# A minibinder against a putative gamma-glutamylcyclotransferase

The starting design was a 79-residue minibinder against a putative gamma-glutamylcyclotransferase from an unclassified Oleiphilus.

Target sequence: MNIFAYGTLMYPELLAQLTKKEWQMTPATLHGYRRCILLKEGFGSSPIIVPDKNASVTGKILYNVDPETLNLLDAYECVDQGIYARKSVTAICKNSNSIIDVECYEAGSSEITFGRTWNQAQFESAYYEHFKTHIIPEFLSEYFSS

Starting binder: MKKVAEFKGKEIYVEEDKEGVFNFYAKVDGEYKVLARFYPNDNPMMRYSEEPFFGFSPEDEVKLAFILRKIAKEILASR

This is the structural model for those sequences.
Amino acid sequence: MNIFAYGTLMYPELLAQLTKKEWQMTPATLHGYRRCILLKEGFGSSPIIVPDKNASVTGKILYNVDPETLNLLDAYECVDQGIYARKSVTAICKNSNSIIDVECYEAGSSEITFGRTWNQAQFESAYYEHFKTHIIPEFLSEYFSS
Amino acid sequence: MKKVAEFKGKEIYVEEDKEGVFNFYAKVDGEYKVLARFYPNDNPMMRYSEEPFFGFSPEDEVKLAFILRKIAKEILASR
Repeated sequence: MNIFAYGTLMYPELLAQLTKKEWQMTPATLHGYRRCILLKEGFGSSPIIVPDKNASVTGKILYNVDPETLNLLDAYECVDQGIYARKSVTAICKNSNSIIDVECYEAGSSEITFGRTWNQAQFESAYYEHFKTHIIPEFLSEYFSS
Repeated sequence: MKKVAEFKGKEIYVEEDKEGVFNFYAKVDGEYKVLARFYPNDNPMMRYSEEPFFGFSPEDEVKLAFILRKIAKEILASR
């Protein structure tokens, strides 16, 4: 399974911390979506995408995600709570201009409040360390505790 | 257009359009500017306006979104 990552999953250090693996990733573009802040208590400045035919999202393709890791990522994205939902789309690999079939975490079935455009530089300066030191460790502790 | 809240020094107004969308406005410098829209009929969702920047932090926007969504639901429940 290939995954298009546009938020915390596109950062190699955070993804390796989360999955305990290193991943092949390539820069890619997803057309027809706009990247916003997910406005929900407890989600910090996490991004979420919404359809927008005039926009695109820059991210990365994660290649060959195994089923066990996919279950972990689905739990991390709160899929069972309807926050994100994994859906099939196509992305364009920047290195080759190839069209790649991917799955992507989009808005789920829950009531979603879309904030303003997500600012990657602000995330990196203000929130990245919080994800590394608090969010990801707390998730892993809960996920593996039983 | 009805005043429904004040938040961080901004007066907040609501108006429902003919599509059934709840349009929330902030009054800034004597003008009503679109703050957010609430879409009650299609997997109920709220979207903040991209164009006007009101100086709210992301944390403020989370609190405000909760307030605005509650207001829209109360209006719907009163019908």

All structures and binding effects here are model predictions, not experimental findings.

The binder's strand at Met45 to Tyr48 paired with a target strand through backbone hydrogen bonds to Ile112 and Phe114. The following binder loop reached target Arg34, Arg116 and Thr117. A binder helix lay across target Leu39 and Thr113, with salt bridges to target Arg116 and Glu111. Each trial was compared with the reference, the best design up to that point.

## Around target Glu111

Trial 1 changed binder lysine 73 to methionine, removing a helix side chain that formed a salt bridge with target Glu111. Predicted binding worsened. The variant could not be placed reliably, perhaps because methionine offers a carboxylate neither charge nor a hydrogen bond.

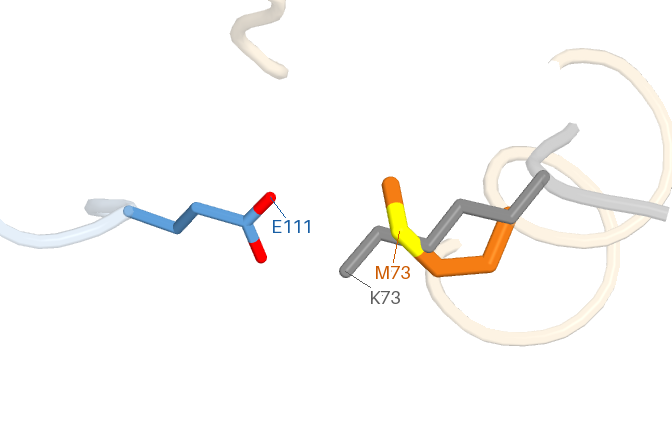
Lysine 73 to methionine, laid on the reference pose near target Glu111, with the old side chain gray, the new one orange and target residues blue. Dashes in these pictures mark polar contacts in a single prediction; the text follows the consensus of the predictions, so the two can differ.

Trial 2 edited the same salt-bridging residue, lysine 73 to arginine. The modelled interaction suffered. No dependable pose emerged, suggesting that positive charge alone was insufficient and that shape also mattered.

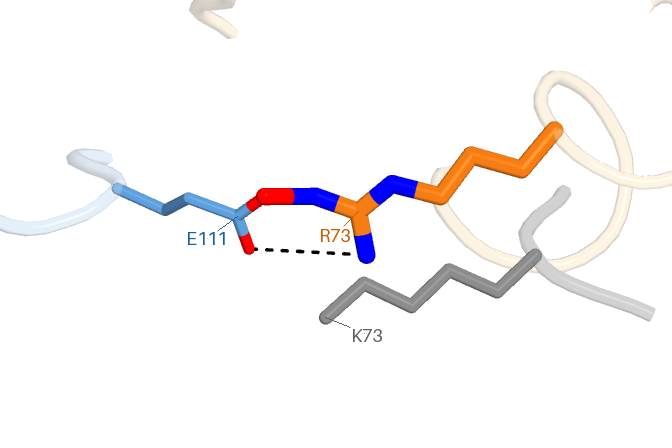
Lysine 73 to arginine, beside target Glu111.

Trial 3 changed binder proline 44 to glycine, in a loop where the ring rested against target Glu111. The edit loosened the predicted grip. The binding mode became uncertain, possibly because glycine removed both that contact and a constraint on the backbone entering the strand.

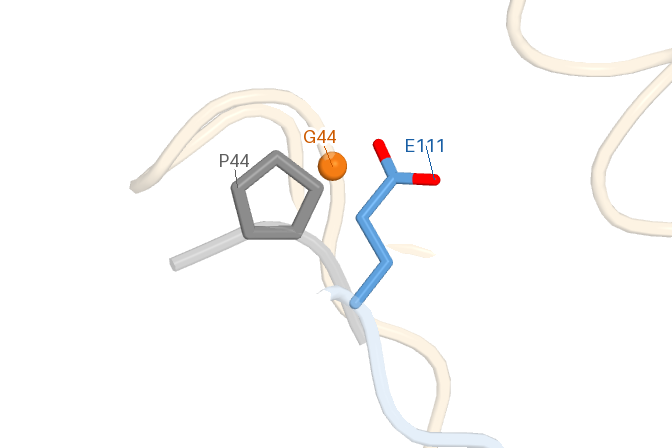
Proline 44 to glycine, laid on the reference pose near target Glu111.

## The paired strands

Trial 4 changed binder methionine 46 to serine. The methionine lay against target Thr113 while its backbone bonded to target Ile112 and Phe114. Computed binding strength shrank, and the pose was unresolved. Serine can make the same backbone bonds, so the lost side-chain packing was a plausible cause.

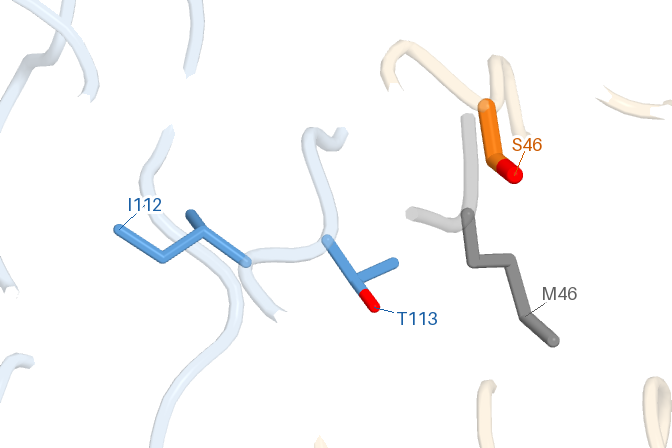
Methionine 46 to serine, with target Ile112 and Thr113.

Trial 5 tried methionine 46 to glutamine at the same contact with target Thr113. Binding was predicted to worsen, again without a trustworthy pose. Glutamine is about as long as methionine, so the position probably favored nonpolar character as well as reach.

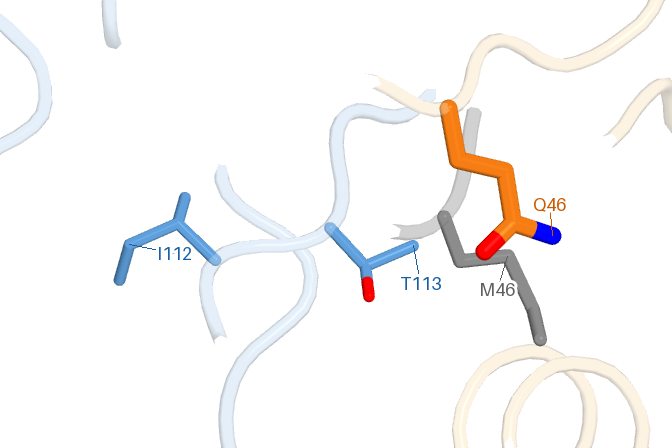
Methionine 46 to glutamine, with target Ile112 and Thr113.

## Around target Arg116

Trial 6 combined binder glutamate 50 to arginine with phenylalanine 53 to tyrosine. Both old residues touched target Arg116, and the glutamate also formed a salt bridge with target Arg34 and hydrogen bonds with Thr117. The predicted interaction suffered, leaving no clear pose. A positive charge near two target arginines may have been repelled, but the edits could not be separated.

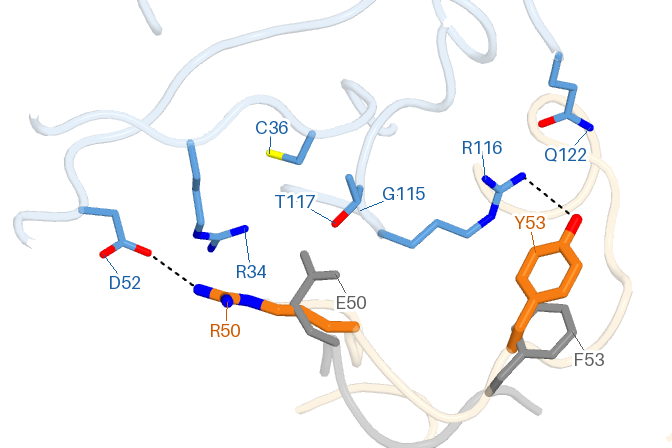
Glutamate 50 to arginine and phenylalanine 53 to tyrosine, with target residues including Arg34, Arg116 and Thr117.

Trial 7 paired binder serine 49 to alanine with glutamate 61 to glycine. The serine only grazed target Arg116, whereas the glutamate formed a salt bridge with it and touched target Leu39. Together the edits loosened the modelled grip, and placement became unreliable. Glycine would remove the bridge and might weaken the helix, though the alanine could have contributed.

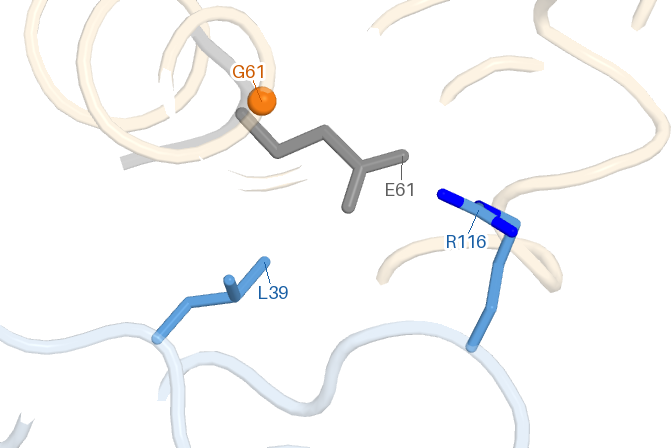
Glutamate 61 to glycine, laid on the reference pose near target Leu39 and Arg116.

Trial 8 changed binder glutamate 50 to glutamine and lysine 73 to glutamine, neutralizing the partners of target Arg34 and Glu111, respectively. Predicted binding strength shrank. No convincing pose remained, and the loss of either salt bridge might have been responsible.

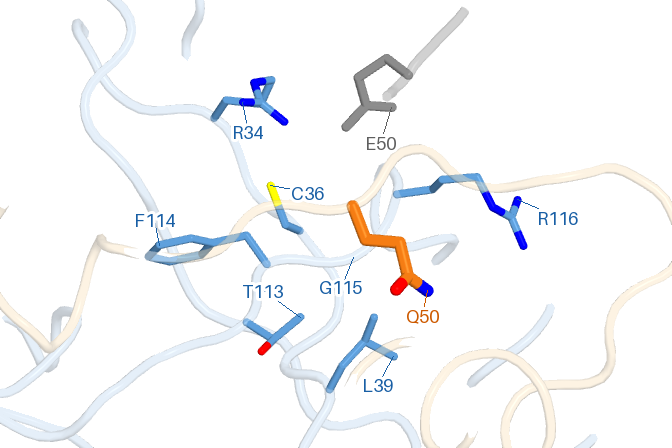
Glutamate 50 to glutamine, laid on the reference pose near target residues including Arg34 and Arg116.

Trial 9 changed binder phenylalanine 53 to glycine, removing a ring that leaned on target Arg116. Predicted binding improved, and the variant became the reference. The glycine made no consistent target contact, and binder Pro44, Glu61 and Val62 lost their packing on target Glu111, Leu39 and Glu41, respectively. The contacts did not explain the gain, though a more flexible loop might have settled more comfortably.

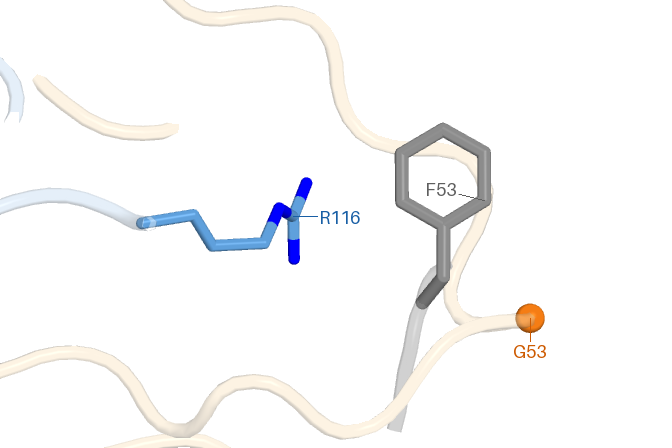
Phenylalanine 53 to glycine, beside target Arg116.

## The helix and the binder loops

Trial 10 changed binder proline 58 to aspartate, near the start of the helix, where the proline just brushed target Leu39. The modelled interaction benefited, and the edit was carried forward. The aspartate now packed against that leucine. The closer fit may have helped, as may aspartate's general suitability for a helix's first turn.

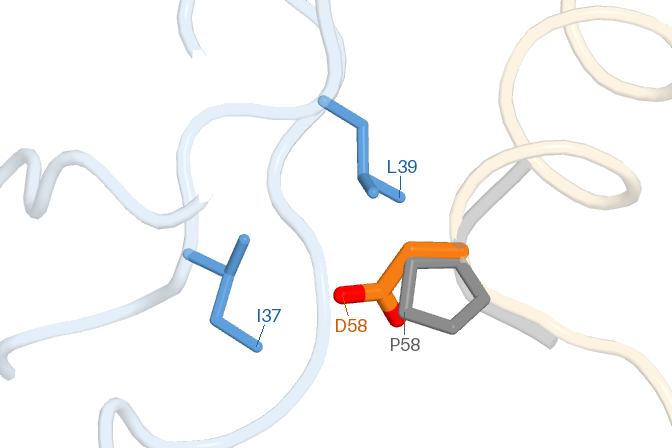
Proline 58 to aspartate, with target Ile37 and Leu39.

Trial 11 combined binder asparagine 43 to threonine with phenylalanine 56 to glutamine. The asparagine hydrogen-bonded to the backbone of target Gly108, while the phenylalanine had no regular target contact. The pair greatly loosened the predicted grip, and no credible pose was found. The phenylalanine might have supported the binder's own fold, but this trial could not apportion the loss.

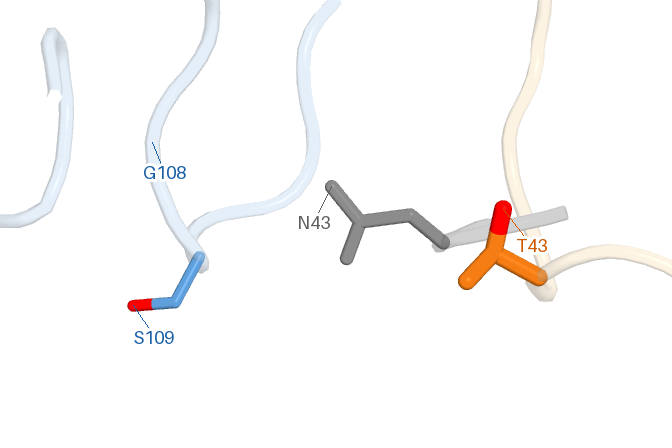
Asparagine 43 to threonine, laid on the reference pose near target Gly108 and Ser109.

Trial 12 again changed asparagine 43 to threonine, this time with lysine 73 to histidine. The old residues bonded to target Gly108 and Glu111, respectively. Computed binding strength grew, and both edits entered the reference.

The threonine lightly touched target Ser109 and Ser110, and the histidine packed against and hydrogen-bonded to target Glu111. Binder Asp58 traded its contact with target Leu39 for a hydrogen bond to Tyr127. Binder Glu61 and Val62 regained their packing, while Arg69 lost a hydrogen bond to the backbone of target Ile112. A compact hydrogen-bonding ring may have suited Glu111, though neither edit could be credited alone. The threonine's acceptability here pointed toward glutamine 56 as the likelier problem in trial 11.

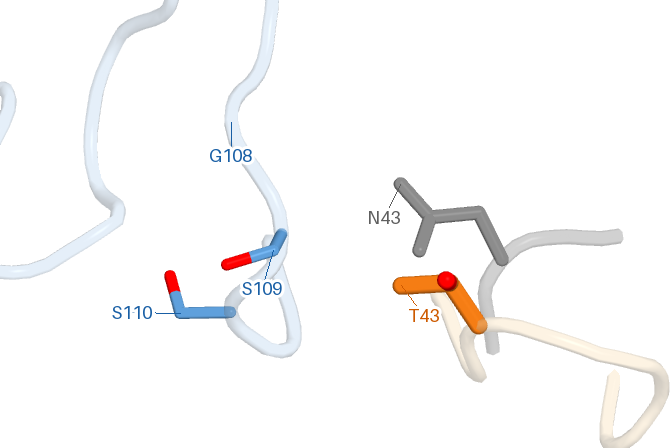
Asparagine 43 to threonine, with target Gly108, Ser109 and Ser110.

Trial 13 changed binder alanine 65 to lysine, where the helix sat against target Leu39 and Thr113. Predicted binding worsened sharply, with no settled pose. A long, charged side chain probably could not fit the space that held a methyl group.

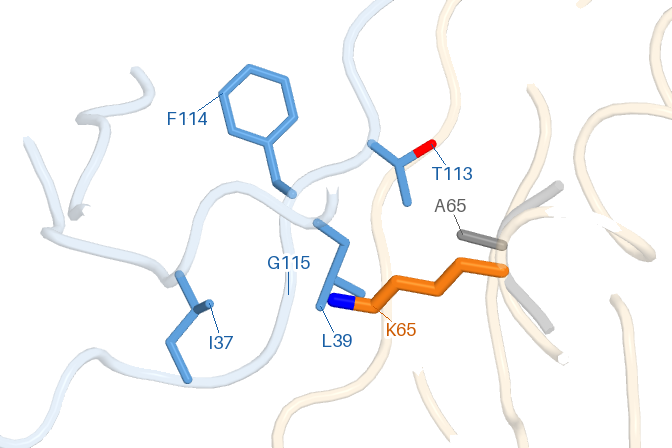
Alanine 65 to lysine, laid on the reference pose near target residues including Leu39 and Thr113.

## Target Arg116 and the adjoining strand

Trial 14 changed binder glutamate 61 to leucine. The glutamate touched target Leu39 and formed a salt bridge with target Arg116. The modelled interaction suffered badly. Leucine kept the packing, but the bridge disappeared, as did backbone hydrogen bonds from binder Ser49 and Glu51 to Arg116 and the bond from binder Asp58 to target Tyr127. New contacts, binder Met45 with target Val50 and binder Arg47 with target Asp52, did not compensate. The glutamate probably held Arg116 in position for the loop.

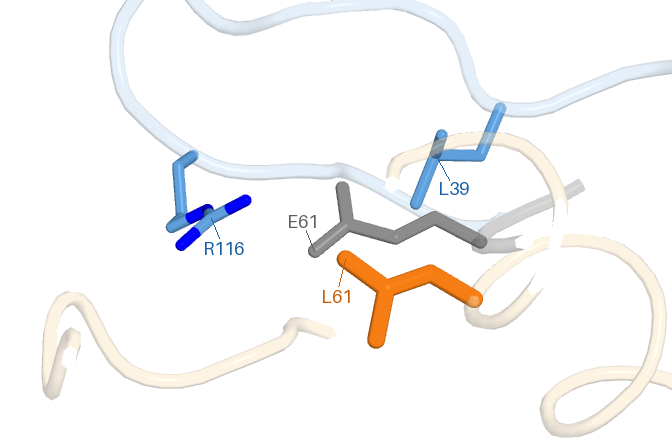
Glutamate 61 to leucine, with target Leu39 and Arg116.

Trial 15 changed binder phenylalanine 54 to tyrosine, at a loop position that only skimmed target Arg116. This loosened the predicted grip considerably. The tyrosine made no lasting target contact, binder Ser49 and Glu51 lost their backbone bonds to Arg116, and binder Glu61 no longer packed on target Leu39. The added hydroxyl may have displaced the loop.

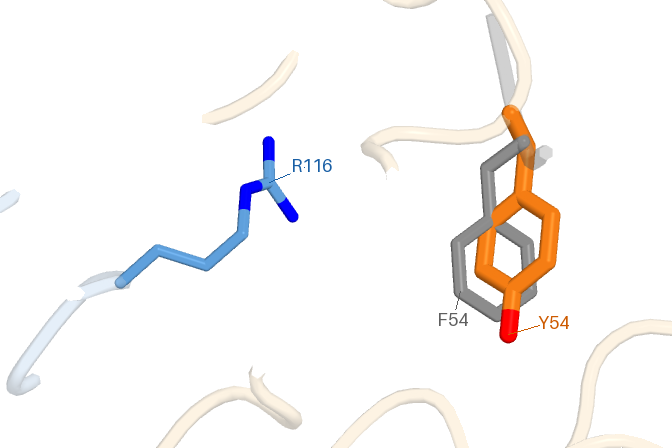
Phenylalanine 54 to tyrosine, beside target Arg116.

Trial 16 combined binder methionine 46 to arginine with valine 62 to alanine. The methionine paired with the target strand and touched Thr113, and the valine rested on target Glu41. Predicted binding strength shrank markedly, and the pose became indeterminate. This fitted the earlier polar replacements at position 46, though the smaller alanine may also have cost packing.

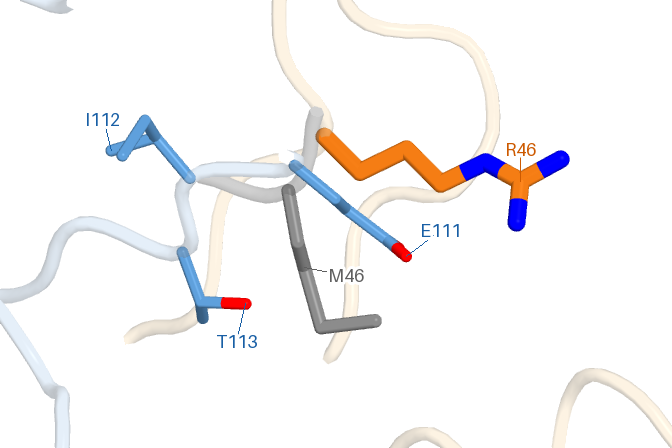
Methionine 46 to arginine, with target Glu111, Ile112 and Thr113.

## What the target favors

The best design came from trial 12 and carried asparagine 43 to threonine, phenylalanine 53 to glycine, proline 58 to aspartate and lysine 73 to histidine. Its interface was modelled with confidence, and it was predicted to bind far better than the start.

Final binder: MKKVAEFKGKEIYVEEDKEGVFNFYAKVDGEYKVLARFYPNDTPMMRYSEEPGFGFSDEDEVKLAFILRKIAHEILASR

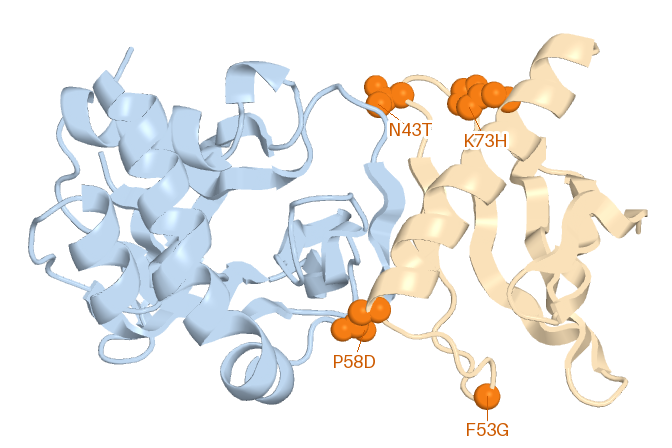
The final complex, with the target pale blue, the binder pale orange and side chains that differ from the start as orange spheres.

The predictions favored a binder strand paired with target Ile112 and Phe114, with nonpolar Met46 against target Thr113 and Tyr48 over target Leu39. On the helix, they favored a small residue at 65, aspartate at 58 within reach of target Tyr127, and glutamate at 61 to hold target Arg116. Binder Arg69 and His73 engaged target Glu111, although the histidine was tested only alongside Thr43. In the loops, the best design had Pro44, Glu50 hydrogen-bonded to target Thr117, Gly53, and phenylalanines at 54 and 56.

The predictions argued against polar residues at binder position 46, glycine at 44, a long charged side chain at 65, methionine or arginine at 73, loss of the acid at 61, and even one added hydroxyl at 54. Replacing Glu50 or Phe56 also looked unfavorable, but only in combined edits.